# Substitutions in a nanobody against ArsR

The target was the bacterial regulatory protein ArsR: MTRESDGPAVAQLELGAVLSALADPHRRRIVTELVIAPEDVERSCSSFQAPVSKSTMTHHFKVLSDSGLIRTTDYGNRKGVTLRRTDLNTRFPGLLDLLASEATP

The starting binder was a nanobody: EVQLLESGGGLVQPGGSLRLSCAASGFTSDNYIESWVRQAPGKGPEWVSGIFEPLGTTYYARSVEGRFTISRDNSKNTLYLQMNSLRAEDTAVYYCAKSDHRRRVRRGGGFDHRGQGTLVTVSS

A model of the two together, with the target as the first chain:
């Protein structure tokens, strides 16, 4: 049994919520890694490395999902993360390209 | 002139292991996504794994996740693919490839640079 997160529909995506979600450097890195991925592969939540607690990471994924940047899928024993690339490119042309350009120090 | 040279292929039994290497020269930047792509006889290219060293992020196709490990030795400018628990369906010519991280890399193609490939045959 799988369950996807209940993020906003494409028409309900709000720029302010997206920018607020991306303000945190850890959340921004999570999204950036998904943006530059060679293809849209689902990554487990546990595959993301950050110097923060597991509960903090869970919070970050919830904020990202609620903003509409990602979709999470709960498989029971693990959670997968995917980027809502098509939705974000439709609603905010150029946003993901900007994140890719800023991926290097 | 940029060059990518793959090595380490060969014949191995199912369940076996191989380590592929890709030596790179002529590149002036670390801003590439580096990938392994394979092409089985009679089939189109299939992306296998990628690494973006500036972030330290690795990526795997579901078909190889848990069995293959991508890594890089920056002092040797060399990309590696450790392949464990090999299966007959892993038989292919394996290529290393580089593309600008700012452009979406398409599955199996659209890379800026690609090597000549190294053959991996998994057969009993």
């Amino acid at each position: 049994m799988t369950r996807e997160s209940d993020g906003p529909a494409v028409a309900q995506l709000e720029l302010g919520a997206v920018l607020s979600a991306l303000a945190d450097p850890h959340r921004r890195r999570i999204v950036t890694e998904l943006v530059i991925a060679p293809e849209d592969v689902e990554r487990s939540c546990s595959s993301f490395q950050a110097p923060v607690s597991k509960s903090t990471m869970t919070h970050h994924f919830k904020v990202l999902s609620d903003s509409g940047l990602i979709r999470t899928t709960d498989y029971g024993n693990r959670k997968g993360v995917t980027l809502r690339r098509t939705d974000l490119n439709t609603r905010f042309p150029g946003l993901l390209d900007l994140l890719a350009s800023e991926a290097t120090p | 002139e940029v060059q990518l040279l793959e090595s380490g292929g060969g014949l191995v039994q199912p369940g076996g292991s191989l380590r592929l290497s890709c030596a790179a020269s002529g590149f002036t930047s670390d801003n590439y996504i580096e990938s392994w792509v394979r092409q089985a006889p009679g089939k189109g290219p299939e992306w296998v794994s990628g690494i973006f060293e500036p972030l330290g992020t690795t990526y795997y196709a579901r078909s190889v996740e848990g069995r293959f490990t991508i890594s890089r030795d920056n002092s040797k400018n060399t990309l590696y693919l450790q392949m464990n628990s090999l299966r007959a369906e892993d038989t292919a010519v394996y290529y290393c490839a580089k593309s600008d991280h700012r452009r979406r890399v398409r599955r199996g193609g659209g890379f800026d640079h690609r090597g000549q490939g190294t053959l991996v045959t998994v057969s009993s």

Residues are numbered sequentially along each chain, without an antibody numbering scheme. All structures and binding outcomes here were computed, with no experimental measurements behind them.

The site centred on a target helix carrying R29, E33 and I36, and the following loop, where nonpolar A37 and P38 lead into acidic E39 and D40. Nearby lay the target's R85, N89 and the stretch from L96 to T104. The starting binder set CDR2 against the helix, gathered I33, W47, Y59 and V105 around target P38, and reached target D40 and A100 with CDR3.

## Y59N

With Y59N, the binder was predicted to hold the target far less tightly. In CDR2, Y59 had hydrogen-bonded to the backbone of target E33 and rested against E33, A37 and P38. The mutant could not be placed reliably, perhaps because asparagine lacks the ring's reach and surface. The starting design remained the running best.

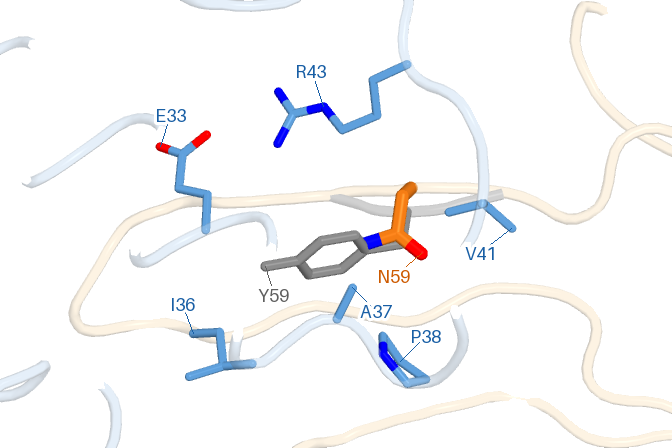
Y59N laid onto the earlier pose near target E33, A37 and P38, with the old side chain gray, the new one orange and target residues blue. Dashes in these pictures mark polar contacts in a single prediction; a bond that most other predictions lack is treated as absent in the text.

## N31D

The binder was changed by N31D, and predicted binding improved. In CDR1, N31 had touched target T104, whereas the aspartate had no lasting partner. Binder Y32 now met T104 and binder F52 reached target A103, while binder I33 left target I36. The benefit may therefore have been indirect. This mutant became the running best.

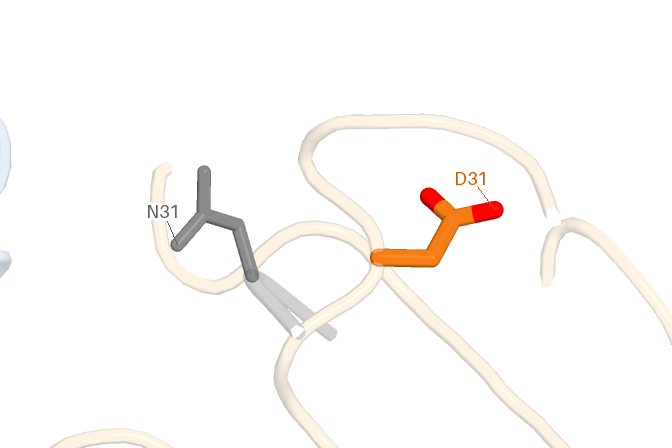
N31D, with the old binder laid onto the new pose and no target residue close enough to draw.

## R106G

Computed for R106G: essentially unaltered binding. This CDR3 arginine had only grazed target E39, and glycine made no stable contact, so there was apparently little to lose. The substitution was not kept.

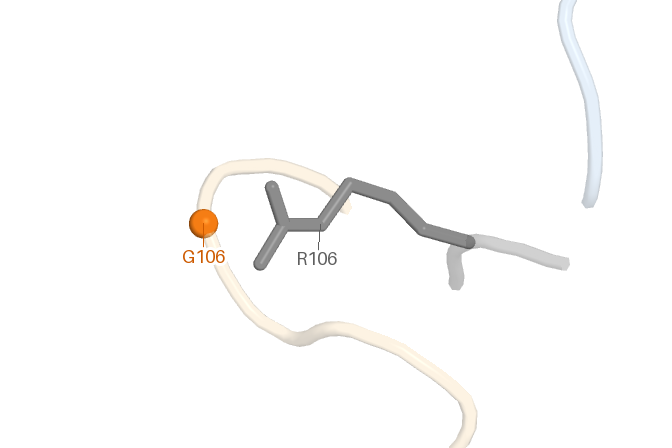
R106G, with the old binder laid onto the new pose and no target residue in range.

## I33V+T57V+R104L

The predicted verdict on I33V+T57V+R104L was improved binding. Binder V33 still touched target P38, and V57 stayed against target E33 without threonine's hydrogen bond. Binder R104 had formed a salt bridge with target D40, but beside the positive R85. Leucine instead nestled against target I36 and P38, its backbone hydrogen-bonding to R85.

Next door, binder V105 gained backbone hydrogen bonds to target R85 and N89 and contact with L96, although the recently acquired contacts of binder Y32 and F52 disappeared. Trading charge repulsion for nonpolar packing plausibly helped, but this mutant alone could not apportion credit. All three substitutions joined N31D in the running best.

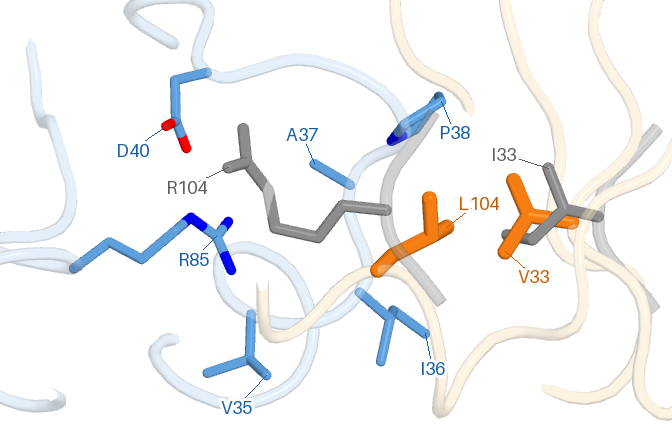
R104L and I33V beside target I36, P38, D40 and R85.

## R106G on the updated binder

When the updated binder underwent R106G, its complex was predicted to form less readily. R106 now had a salt bridge with target D97, which glycine removed. Binder H101 also lost packing against target I36 and A100, and R102 against A100. A once harmless substitution had probably become costly because the arginine had found a partner. R106 stayed.

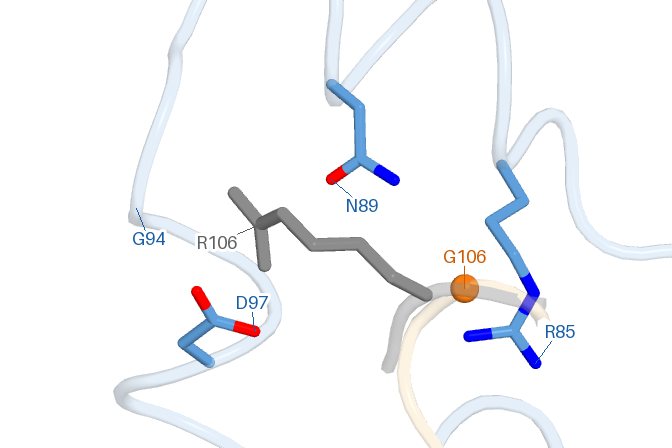
R106G near target R85, N89 and D97.

## F52Y+L104R+R106G

With F52Y+L104R+R106G, the modelled binder held the target less tightly. Binder Y52 hydrogen-bonded to target T104, but the salt bridge to target D97 was gone. Binder R104 returned to target D40 and the like-charged R85, and binder V105 lost its backbone hydrogen bonds. The CDR3 losses may have outweighed any gain, and the mutant was dropped.

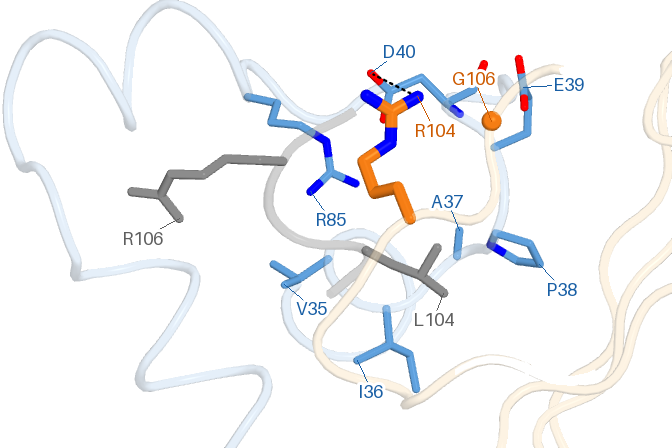
L104R and R106G with target P38, E39, D40 and R85.

## V33F

The binder was changed by V33F, and predicted binding suffered. Phenylalanine reached target I36 as well as P38, but binder L104 lost its hold on target I36 and R85, and binder Y59 left P38. The larger ring seemed to crowd its neighbours, and valine was retained.

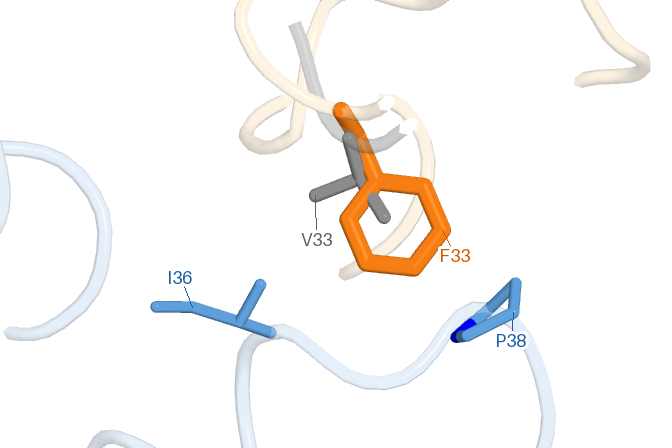
V33F against target I36 and P38.

## V33F+F52Y+G56N

Computed for V33F+F52Y+G56N: weaker binding. Binder Y52 hydrogen-bonded to the backbone of target A103, while N56, like the glycine before it, had no steady partner. Binder L104 and Y59 lost the same contacts as with V33F alone, and new ones to target P105 and R43 apparently did not compensate. None of these substitutions was kept.

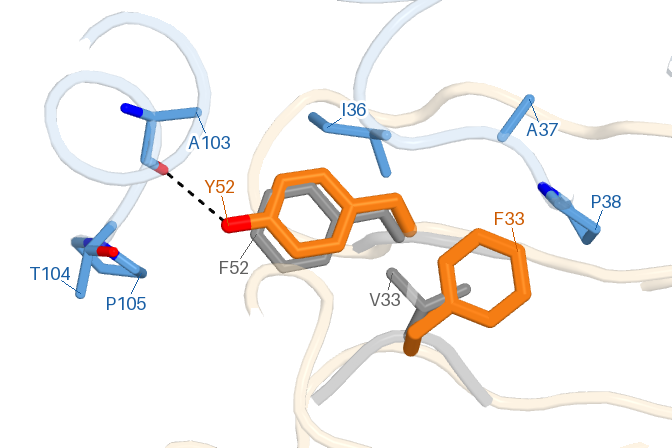
F52Y and V33F among target I36, P38, A103 and T104.

## R103G

The computed verdict on R103G was reduced binding. Neither residue made a lasting target contact, so direct interactions did not explain it. Binder R107, however, lost its hydrogen bond to the backbone of target A37 and its packing against E39. Glycine's flexibility may have loosened CDR3. The running best stood.

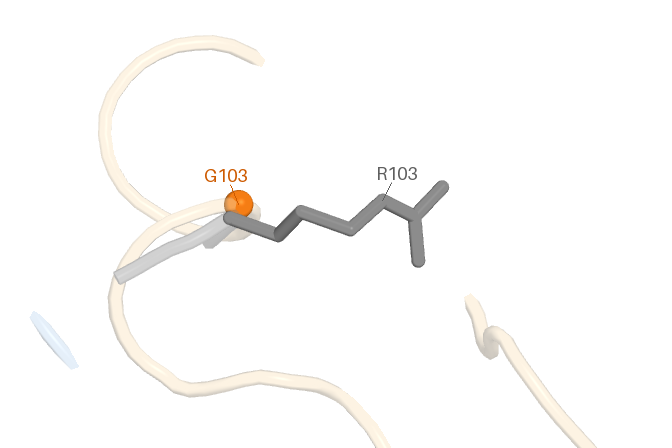
R103G, with no target residue near enough to show.

## V33I

When the binder underwent V33I, its complex was expected to form less readily. Isoleucine touched target A37 as well as P38, yet binder L104 again lost target I36 and R85, and H101 lost packing against target A100. This reversion isolated part of the earlier triple substitution: valine was preferable here, probably because it left room for L104. V33 stayed.

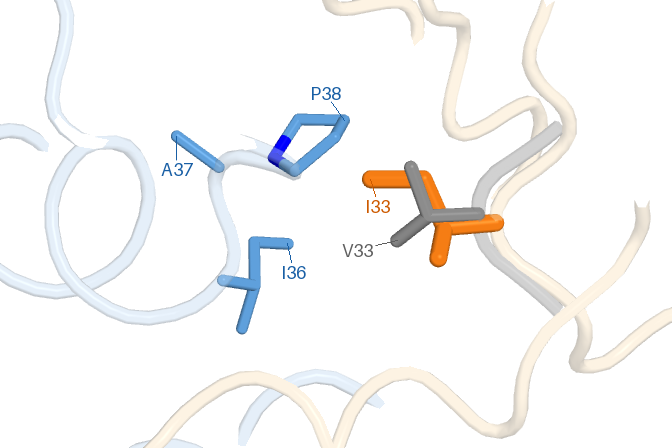
V33I beside target I36, A37 and P38.

## V57H

With V57H, the binder was predicted to bind much less tightly. Histidine lay against target E33 as valine had, but the backbone hydrogen bond from binder L55 to target R29 disappeared. The ring may have displaced CDR2, though the contacts hardly explained so large a drop. Valine was kept.

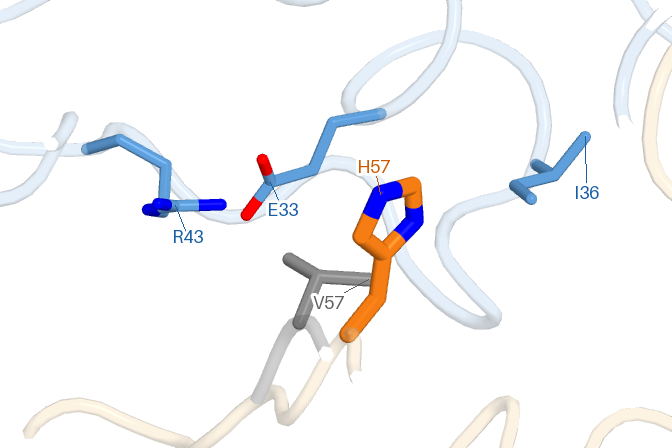
V57H near target E33, I36 and R43.

## V57I+Y59W+R107Y

The binder was changed by V57I+Y59W+R107Y, and predicted binding fell sharply. Binder I57 still met target E33, and W59 kept tyrosine's contacts while adding target I36 and R43. Binder R107 had bonded to the backbone of target A37 and formed a salt bridge with D40, whereas tyrosine merely brushed D40. Removing a positive charge from beside this acidic loop was a plausible cause, though not tested alone. The mutant was set aside.

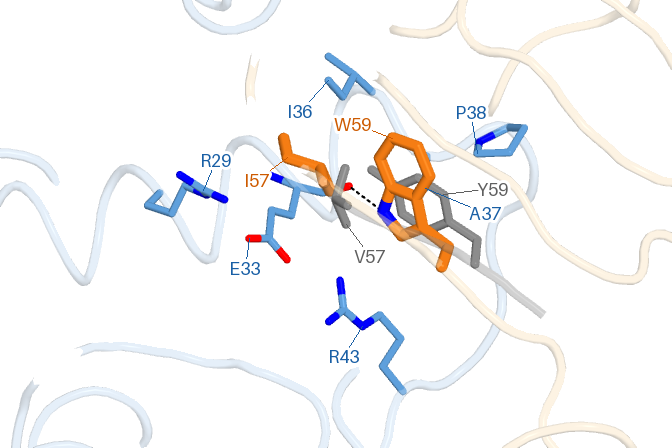
Y59W and V57I with target E33, I36, P38 and R43.

## R106S

Computed for R106S: weaker binding. Short, neutral serine offered nothing in place of the salt bridge to target D97, and the backbones of binder L104 and V105 lost their hydrogen bonds to target R85. Polarity without reach seemed insufficient, and arginine stayed.

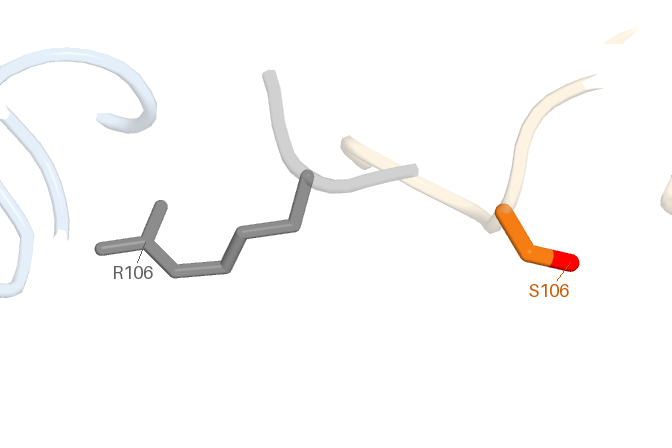
R106S, with the old binder laid onto the new pose and no target residue close enough to appear.

## R106H

The predicted verdict on R106H was roughly unchanged binding. Histidine replaced the salt bridge with a hydrogen bond and packing against the same target residue, D97. Engaging that aspartate thus seemed to matter more than having a full positive charge. With no clear gain, the running best kept R106.

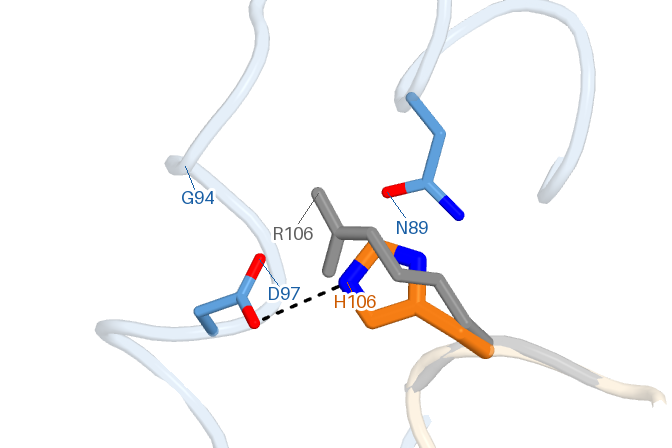
R106H near target N89, G94 and D97.

## H101R+V105E+R107M

When the binder underwent H101R+V105E+R107M, its complex was predicted to form far less readily. Binder R101 bonded to the backbone of target A100 and S101 but gave up histidine's contact with I36. Binder E105 put a negative charge beside target D97, where valine had packed, and M107 had no steady grip on the acidic loop. Any of these could have hurt, and none was carried forward.

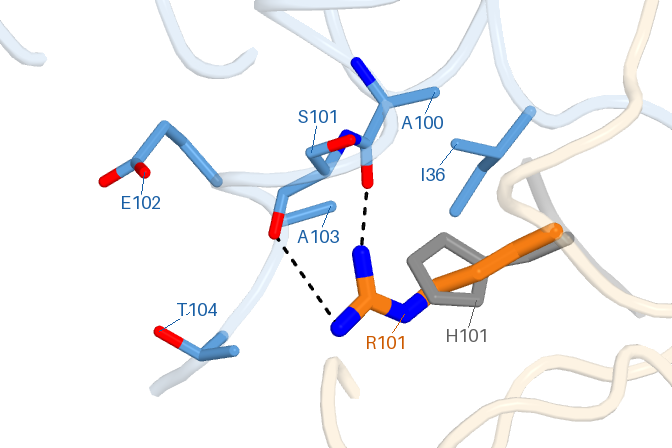
H101R among target I36, A100, S101 and A103.

## H101N

With H101N, the modelled binder held the target far less tightly. Asparagine still touched target I36 but lost histidine's packing and hydrogen bond at target A100. Binder R102 also left A100, and R107 let go of target A37 and E39. Histidine, which was retained, may have anchored CDR3 by spanning the helices bearing I36 and A100.

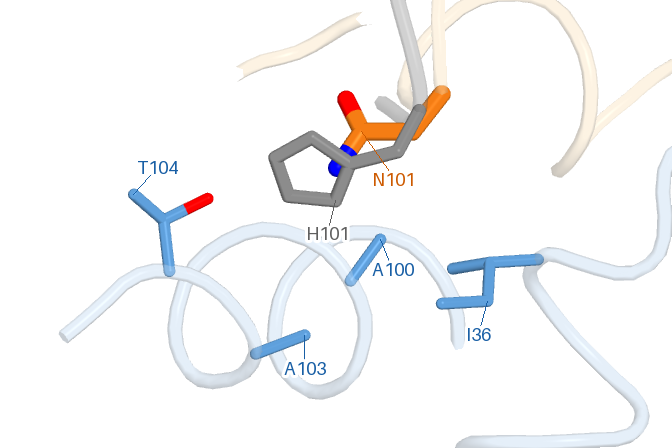
H101N with target I36, A100, A103 and T104.

## F52Y+S99G+R107G

The binder was changed by F52Y+S99G+R107G, and predicted binding was impaired. Binder Y52 kept target I36 but lost T104, while position 99 had no stable contact before or after. G107 offered a backbone hydrogen bond to target E39 in place of arginine's bonds to A37 and D40. Binder L104 and V105 also lost contacts, perhaps because the glycines slackened CDR3. The running best was unchanged.

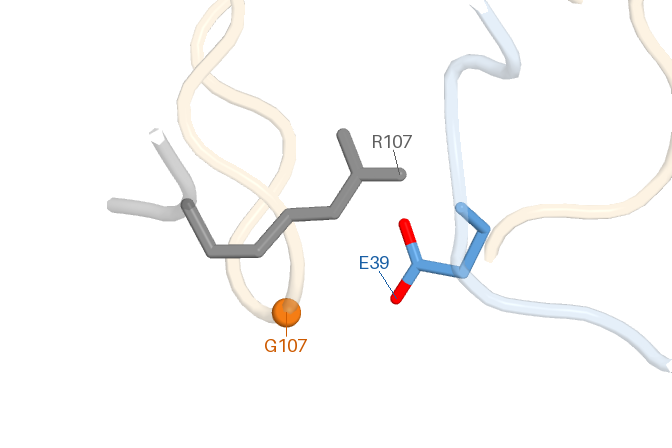
R107G near target E39, with the old binder laid onto the new pose.

## R106Y

Computed for R106Y: weaker binding. Tyrosine abandoned target D97 for P38, E39, D40 and R85, hydrogen-bonding to the last. Meanwhile binder H101 and R102 lost packing against target A100, and L104 against P38. The new contacts apparently did not repay those losses, and arginine remained.

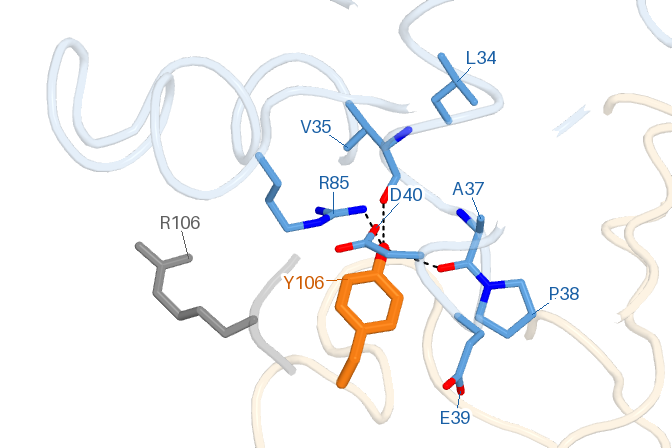
R106Y beside target P38, E39, D40 and R85, with the old binder laid onto the new pose.

## Y59H+H101L+R102T

The computed verdict on Y59H+H101L+R102T was greatly reduced binding. Binder Y59 had held target E33, A37 and P38, while H101 and R102 together covered target I36, A100 and S101. No dependable arrangement emerged for the mutant, so its contacts were unknown, but the result fitted the earlier sensitivity of binder positions 59 and 101. It was discarded.

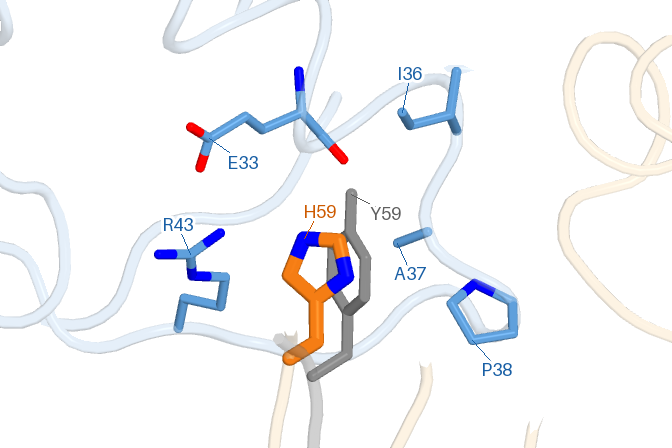
Y59H near target E33, A37 and P38.

## The final design: N31D+I33V+T57V+R104L

The overall best carried these four substitutions and was predicted to bind far better than the start, with a confidently modelled interface.

Its sequence was: EVQLLESGGGLVQPGGSLRLSCAASGFTSDDYVESWVRQAPGKGPEWVSGIFEPLGVTYYARSVEGRFTISRDNSKNTLYLQMNSLRAEDTAVYYCAKSDHRRLVRRGGGFDHRGQGTLVTVSS

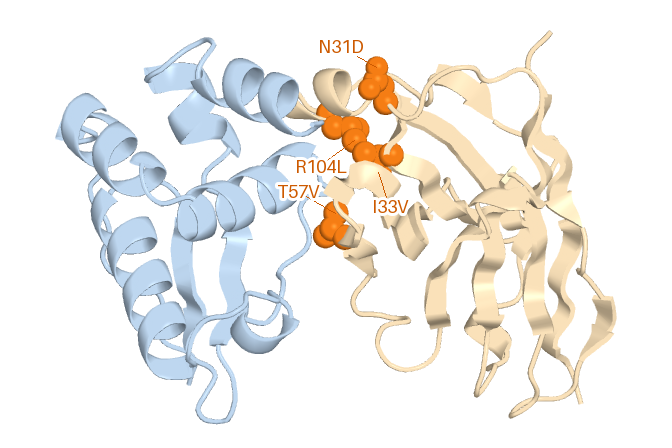
The final complex, with the target pale blue, the binder pale orange and the side chains that differ from the start as orange spheres.

## What ArsR wants from a binder

The predictions favored two binder anchors: tyrosine at 59, reaching the backbone of target E33 while covering A37 and P38, and histidine at 101, spanning target I36 and A100. Around them they favored modest nonpolar side chains: valine at 33 against target P38, valine at 57 against E33, and leucine at 104 against I36 and P38. The backbones of binder L104 and V105 supplied hydrogen bonds in the region of target R85 and N89. Aspartate at binder position 31 helped without a steady contact of its own.

For the target's acidic residues, the predictions favored arginine or histidine at binder position 106 to engage D97, and arginine at 107 to meet D40. The evidence for positions 104, 105 and 107 came only from combined substitutions.

They argued against anything larger than valine at binder position 33, histidine at 57, shortened anchors, glycine at 103 and, more tentatively, like charges beside target R85 or D97. Above all, they favored side chains that left their neighbours' contacts intact, since extra contact at one position often came with losses elsewhere and weaker predicted binding.